Scientist: The target is a DUF4488 domain-containing protein from Flavobacteriales, possibly just one domain of it. Its sequence is: MKKTIYFFTILLITLSSCSSDNDSSLNSKILINPPNWIQGKWLLEGGSAVGESGWSFTNNDFIIILANTEMSQRELFESLLNNGGEVSTSDVSTENSYSVTLNSPQGITVIYSFTKVSNTKITWDRISNSIYNKQ

The starting design, a 74-residue minibinder, is: SKDDDEFNDDDAKRAKEADRRLISPQREQAEIIEKFIKGNKGNDDSSPGLRKKIKKKIPLIAYIQKKLRKKKRK

Structure prediction before any mutation:
Amino acid sequence: MKKTIYFFTILLITLSSCSSDNDSSLNSKILINPPNWIQGKWLLEGGSAVGESGWSFTNNDFIIILANTEMSQRELFESLLNNGGEVSTSDVSTENSYSVTLNSPQGITVIYSFTKVSNTKITWDRISNSIYNKQ
Amino acid sequence: SKDDDEFNDDDAKRAKEADRRLISPQREQAEIIEKFIKGNKGNDDSSPGLRKKIKKKIPLIAYIQKKLRKKKRK
């Protein structure tokens, strides 16, 4: 009989109270500070039969939008840190670019990079001909 | 997570149709998200509340995520 699923669930609950450091320590591991020019909601040009996709940025969050689903990366990483995950983020911006890096302890690093096309359009650099329109 | 309500023939058909309709930027988003989830498998259950919240509100994303996992088994 396979009961490994219950083991993971119980472990999650017990780990949620292990954070004993100051909030400033958690804040220094989650560096998501989008520049003003990228803040807002950007949806893939051309539409999609599977729903909205794109990106949303606030002054302190990066949100992935796929199939009408919004996935806050700050909320996700705060939850991972509170459960003992050794994760971090960092970002860098210029007047015309923004990049955010998401690090996990299992060796997965994901980089999301965007280039300003105009005041109302950005490109996701991974797909060089992609256009996302500001809403 | 239990397999009460299974990936039936209708779910498989919808997953195939959704896979055909994904354009390149959406497919790449989905693959990156799946890669990140799989890479954190040891911590994968560290956010079951977040997963339930996403699943509860967004049935289509669950089909896309399941489709991407099955594609990799091949």

What is the site like?

Colleague: It spans several strands, their neighbouring loops and a helix, and the binder faces it with two helices. The structures and outcomes here are all computed, and none is measured. Each variant is compared with its parent, the best design up to that point.

Scientist: What does methionine in place of the binder's Gln26 do to complex formation?

Colleague: It is predicted to disfavour it. Gln26, in the first helix, lies against the target's Leu44 and hydrogen-bonds to its Ser48 and Ser53. The variant has no reliable pose, perhaps because methionine cannot replace those bonds. The parent stays.

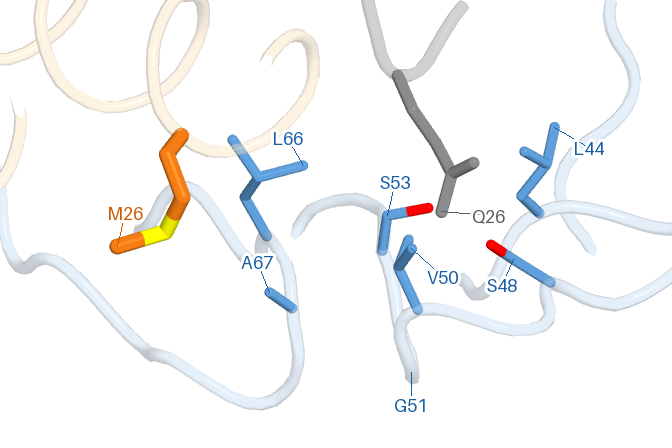
Methionine in place of Gln26, overlaid on the parent's pose near target Leu44, Ser48 and Ser53, with the old side chain gray, the new one orange and target residues blue. Each close-up shows one of several predicted models, with close polar atoms joined by dashes; the description keeps to bonds found in a majority of the models.

Scientist: With glutamate in place of Ile58, does the binder hold more tightly than the parent?

Colleague: No, less tightly, by prediction, with no dependable pose. Ile58, in the second helix, only grazes the target's Ala67 and Thr69, so contacts explain little. A charge there might disturb the binder's own packing.

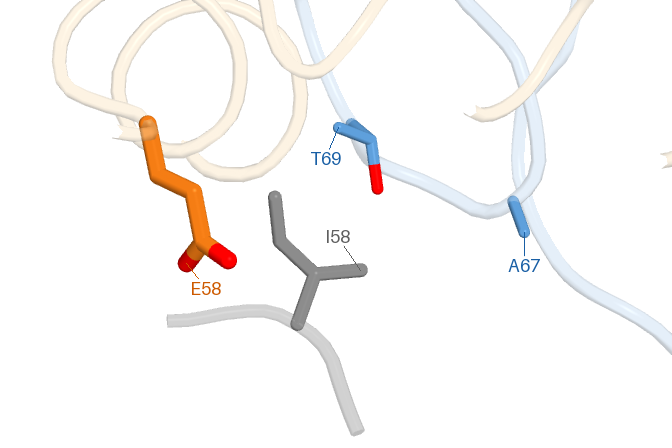
Glutamate in place of Ile58, overlaid on the parent's pose beside target Ala67 and Thr69.

Scientist: Are glycine in place of Lys2 and aspartate in place of Gln26 likely to make it stickier?

Colleague: No, likely unchanged, so neither is kept. Position 2, in a loop, has no lasting target contact either way. Asp26 loses the target's Leu44 and Ser53 but still hydrogen-bonds to its Ser48, while the second helix gains contacts. That surviving bond may be why aspartate is tolerated where methionine is not.

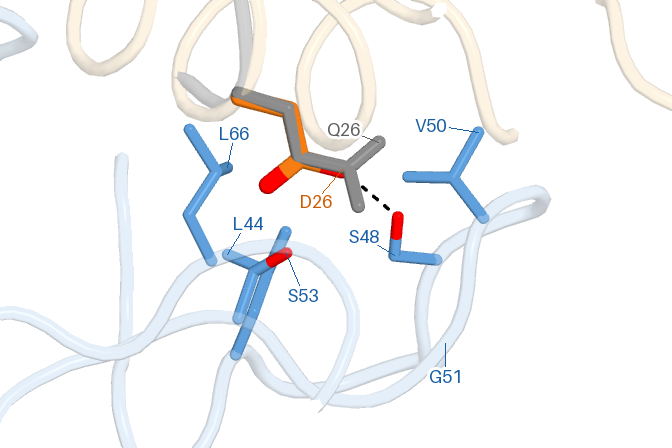
Aspartate in place of Gln26, with target Leu44, Ser48 and Ser53.

Scientist: Does binding get worse or better with glutamine in place of Lys35 and valine in place of Asn40?

Colleague: Most likely neither. Both sit in the first helix, and position 35 only brushes the target before and after. Asn40 skims the target's Ser104, Pro105 and Gln106, whereas valine rests on its Leu80. That nonpolar contact brings no net gain in this pair, and the parent stands.

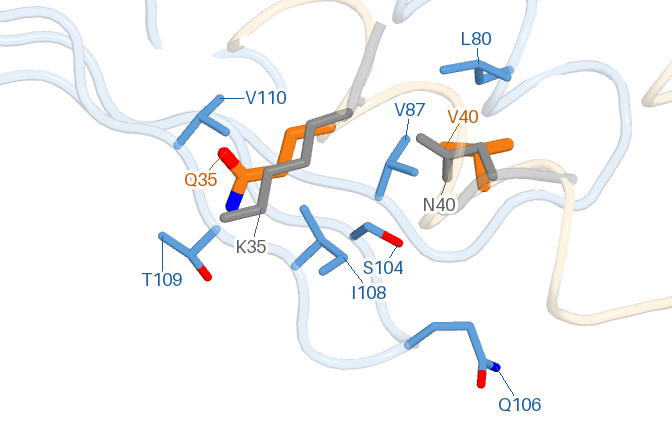
Valine in place of Asn40 and glutamine in place of Lys35, with target Leu80, Ser104 and Ile108.

Scientist: Verdict on glutamate in place of Ile33?

Colleague: Detrimental, as modelled. Ile33, in the first helix, sits against the target's Met71, and with glutamate the pose becomes uncertain. Burying a charge beside that greasy side chain is probably costly.

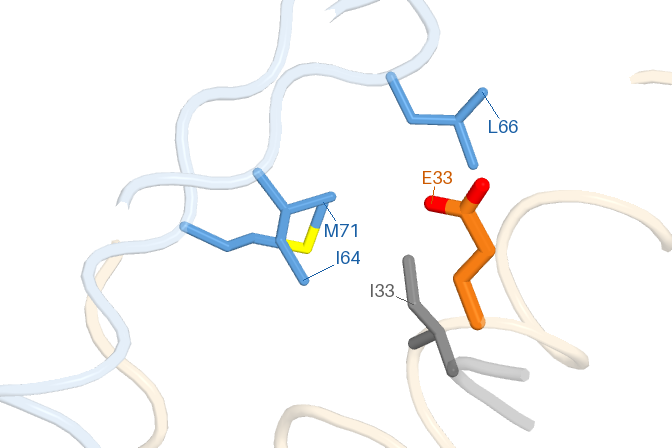
Glutamate in place of Ile33, overlaid on the parent's pose near target Ile64, Leu66 and Met71.

Scientist: How do valine in place of Ile54 and lysine in place of Ile61 affect complex formation?

Colleague: It is predicted to be disfavoured, and no clear pose emerges. In the second helix, Ile54 just reaches the target's Thr69 and Met71, and Ile61 its Leu66. Such light contacts don't explain the loss, and neither swap can be singled out.

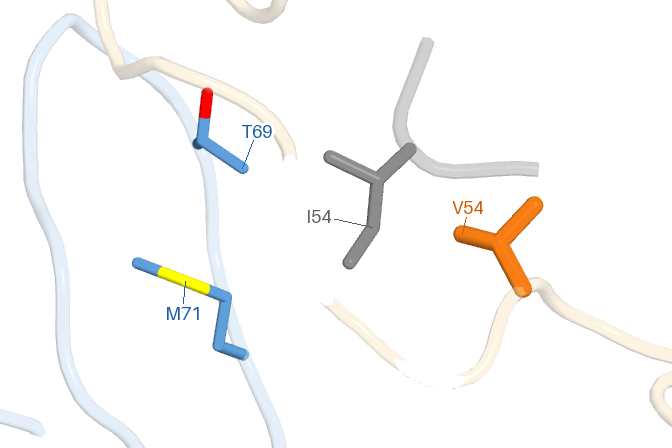
Valine in place of Ile54, overlaid on the parent's pose beside target Thr69 and Met71.

Scientist: Is binding tighter with alanine in place of Ile32 and leucine in place of Ile61?

Colleague: No, it is expected to be weaker, with no trustworthy pose. Ile32, in the first helix, nestles among the target's Val110, Tyr112, Trp124 and Arg126, where alanine would probably leave a gap. But Ile61, marginal at the interface, changes in both this losing variant and the previous one, so it may contribute.

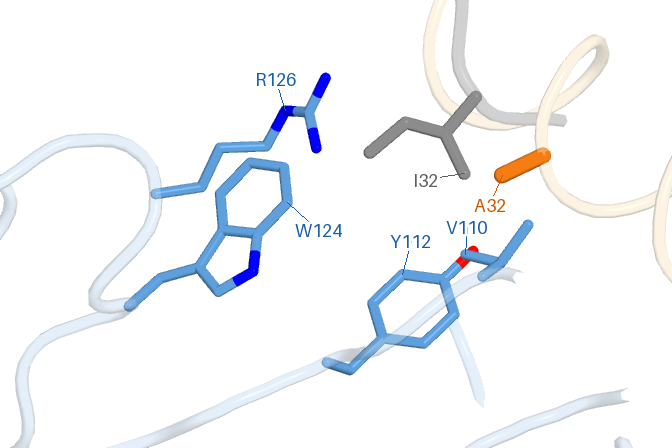
Alanine in place of Ile32, overlaid on the parent's pose among target Val110, Tyr112, Trp124 and Arg126.

Scientist: Would threonine in place of Gln26 and proline in place of Ile33 make it stickier?

Colleague: No, likely less sticky, and the binder's placement is unresolved. Threonine may be too short for Gln26's bonds to the target serines. Proline removes the isoleucine that meets the target's Met71 and tends to break helices. Either could be responsible.

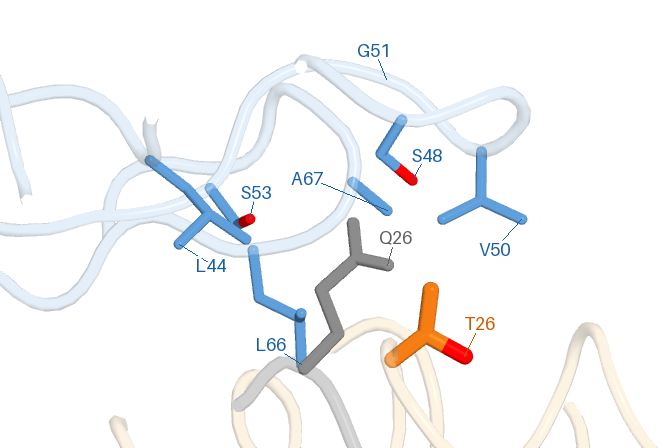
Threonine in place of Gln26, overlaid on the parent's pose near target Leu44, Ser48 and Ser53.

Scientist: Worse or better with glutamine in place of Leu60?

Colleague: Most likely neither. Leu60, in the second helix, leans on the target's Ala67, while glutamine only grazes its Thr69. The binder also takes a different pose, so this says little about what the original spot prefers. The starting design remains the parent.

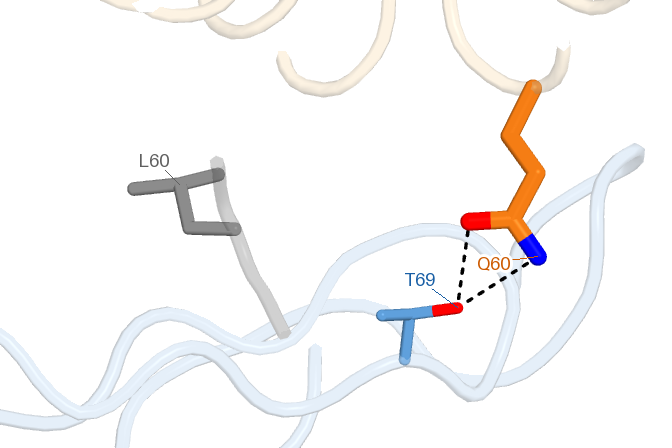
Glutamine in place of Leu60 near target Thr69, with the old binder overlaid on the new pose.

Scientist: What is the verdict on tyrosine in place of both Asn40 and Lys53?

Colleague: Predicted to be beneficial, and this becomes the parent. Where asparagine hardly makes contact, Tyr40 lies against the target's Leu80, Val87, Ser104 and Pro105. In the second helix, Tyr53 trades lysine's salt bridge to the target's Glu75 for packing on its Leu76, and the pose shifts. Covering the target helix's leucines plausibly helps, though the credit belongs to the pair.

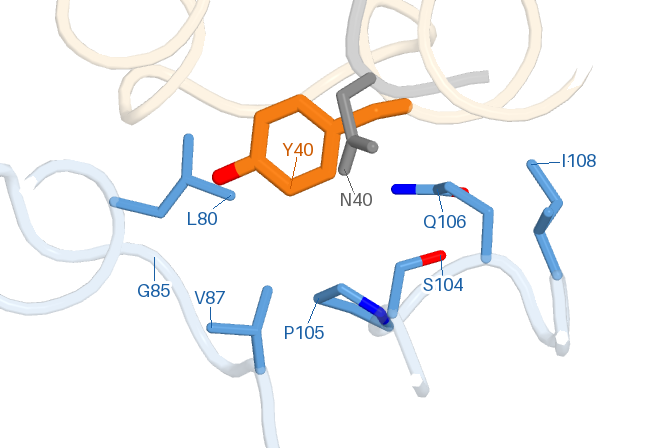
Tyrosine in place of Asn40, with target Leu80, Val87, Ser104 and Pro105.

Scientist: What happens to complex formation with tyrosine in place of Ala30 and glycine in place of Asp45?

Colleague: It is predicted to be unaffected, and neither carries forward. Both are in the first helix. The ring at position 30 only brushes the target's Leu66, as alanine does, and position 45 makes no steady contact with either residue.

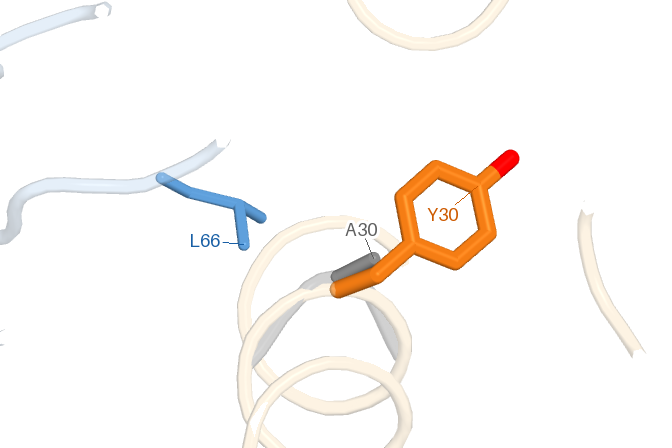
Tyrosine in place of Ala30, beside target Leu66.

Scientist: Does asparagine in place of Tyr53 give tighter binding than the parent?

Colleague: No, looser, according to the prediction, and the pose is no longer well defined. A short polar side chain presumably cannot cover the target's Leu76 as the ring does. Tyr53 stays.

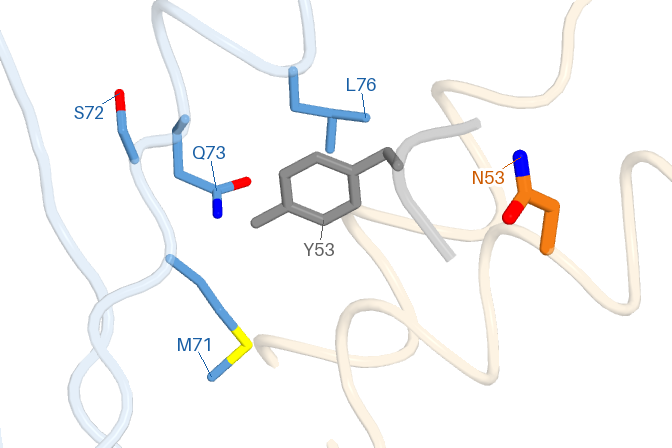
Asparagine in place of Tyr53, overlaid on the parent's pose near target Met71 and Leu76.

Scientist: Take tyrosine in place of Ala18, isoleucine in place of Gly49 and tyrosine in place of Lys57. Stickier?

Colleague: Yes, likely stickier, and all three enter the parent. Position 18, in the first helix, still has no stable target contact. In the second helix, Ile49 reaches the target's Ser79, which glycine does not, and Tyr57 settles on its Thr69 and Met71, where lysine only skims Met71. The added packing is a likely cause, though no swap is isolated.

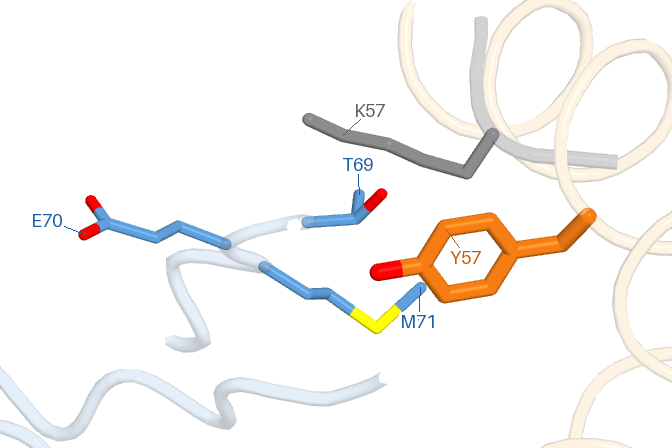
Tyrosine in place of Lys57, with target Thr69, Glu70 and Met71.

Scientist: Is binding worse or better with threonine in place of Pro25, aspartate in place of Glu28 and valine in place of Ile64?

Colleague: Far worse, most likely, with no convincing pose. In the parent's first helix, Pro25 rests on the target's Leu44 and Ile127, while Glu28 lies along its Trp124 and forms a salt bridge with its Arg126. Ile64, in the second helix, meets the target's Val50, Leu66 and Ala67. Aspartate and valine shorten the reach and threonine adds polarity, so several contacts may suffer together.

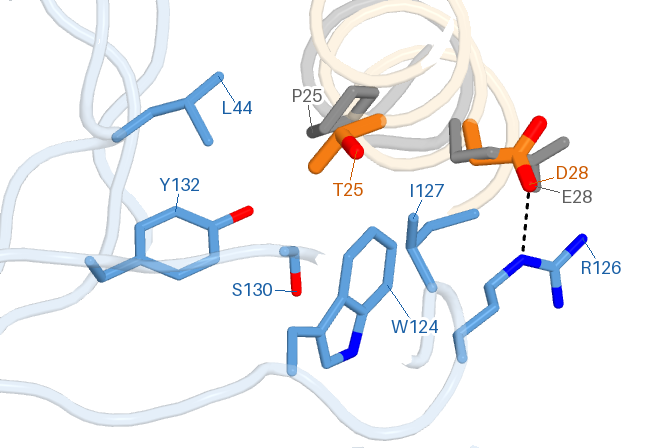
Threonine in place of Pro25 and aspartate in place of Glu28, with target Leu44, Trp124, Arg126 and Ile127.

Scientist: And the verdict on tyrosine in place of Asn43 with isoleucine in place of Tyr63?

Colleague: Beneficial in the models, so both are kept. Asn43, late in the first helix, has no steady partner, but tyrosine spreads over the target's Leu80, Asn83, Gly84, Gly85 and Pro105. Glycines leave room for a flat ring. Position 63, in the second helix, loses its faint contact with the target's Val50. Tyr43 looks the likelier contributor, but that is an inference.

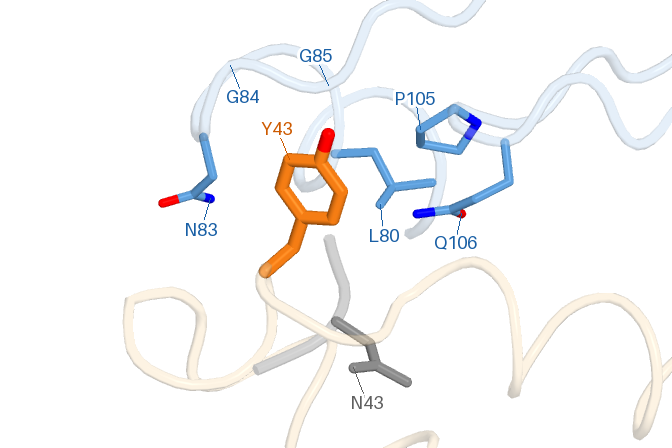
Tyrosine in place of Asn43, with target Leu80, Asn83, Gly84, Gly85 and Pro105.

Scientist: How does complex formation fare with valine in place of Ile32 and tryptophan in place of Ile33?

Colleague: It is predicted to be disfavoured, so both isoleucines stay. Val32 keeps the same partners, and Trp33 extends beyond the target's Met71 to its Ile64, Gln73 and Leu76. Yet the binder's Pro25 loses target Ile127, and its Tyr43 loses target Leu80. The bulky ring may push the helix out of place, or valine may fill its pocket less well.

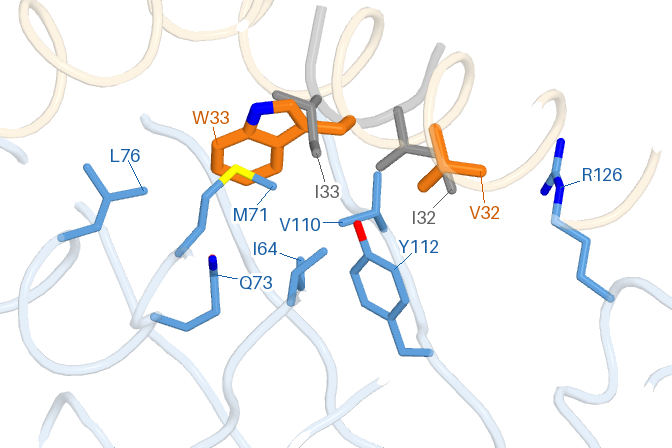
Valine in place of Ile32 and tryptophan in place of Ile33, with target Met71, Leu76, Val110 and Tyr112.

Scientist: Does isoleucine in place of Tyr40 bind more tightly than the parent?

Colleague: Yes, more tightly, as computed, and it is kept. In this parent, Tyr40 contacts the target's Leu76 and Leu80, while isoleucine sits on its Leu80 and Pro105. The binder's Phe36 moves onto target Leu76 and Leu80, leaving Leu102, Ile108 and Val110. With Tyr43 nearby, a more compact side chain may let the group fit better.

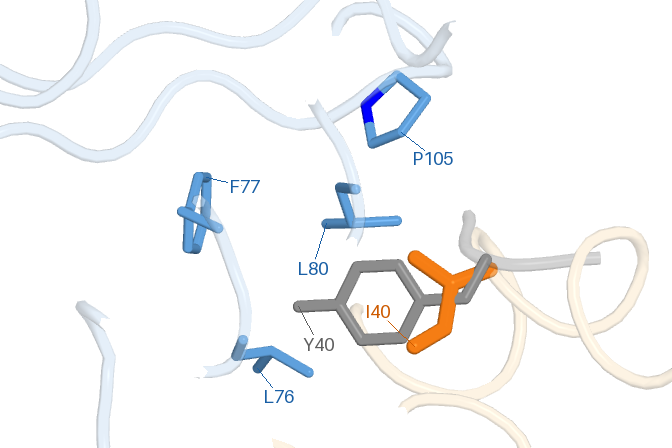
Isoleucine in place of Tyr40, with target Leu76, Phe77, Leu80 and Pro105.

Scientist: Which design is best overall?

Colleague: That last variant, which is predicted to bind far better than the start, with a confidently modelled interface. It carries Tyr18, Ile40, Tyr43, Ile49, Tyr53, Tyr57 and Ile63, and its sequence is: SKDDDEFNDDDAKRAKEYDRRLISPQREQAEIIEKFIKGIKGYDDSSPILRKYIKKYIPLIAIIQKKLRKKKRK

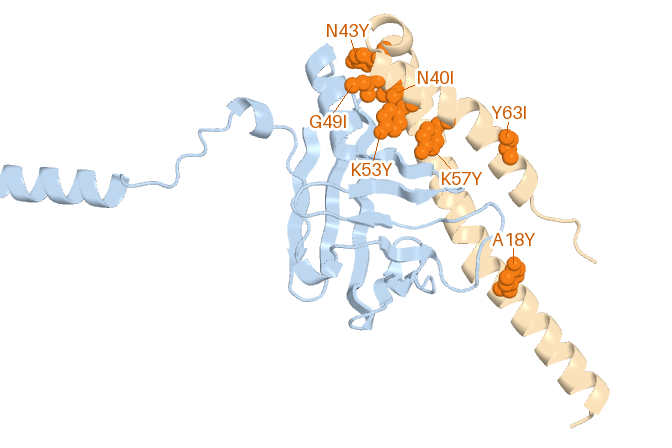
The whole final complex, with the target pale blue, the binder pale orange and side chains that differ from the start as orange spheres.

Scientist: So what does this target want from a binder?

Colleague: The predictions favour keeping the first helix's core: Pro25 on target Leu44, a hydrogen-bonding side chain at 26 for target Ser48, Glu28 opposite target Arg126, and isoleucines at 32 and 33. Gln29, which bonds to the target's backbone, and Phe36 also carry the interface, though neither is varied.

Around that core, they favour nonpolar and aromatic cover of the target's helix and adjoining strand: isoleucine at 40 and tyrosine at 43 over target Leu80 and Pro105, isoleucine at 49 by target Ser79, and tyrosines at 53 and 57 around target Leu76 and Met71. Most of these arrive in combinations, so their individual shares are uncertain.

They disfavour glutamate at 33 or 58, methionine at 26 and asparagine at 53, along with the combinations that shorten well-seated side chains or replace Ile61. Bulk alone is not favoured: a ring seems useful only where it finds target surface and leaves its neighbours room.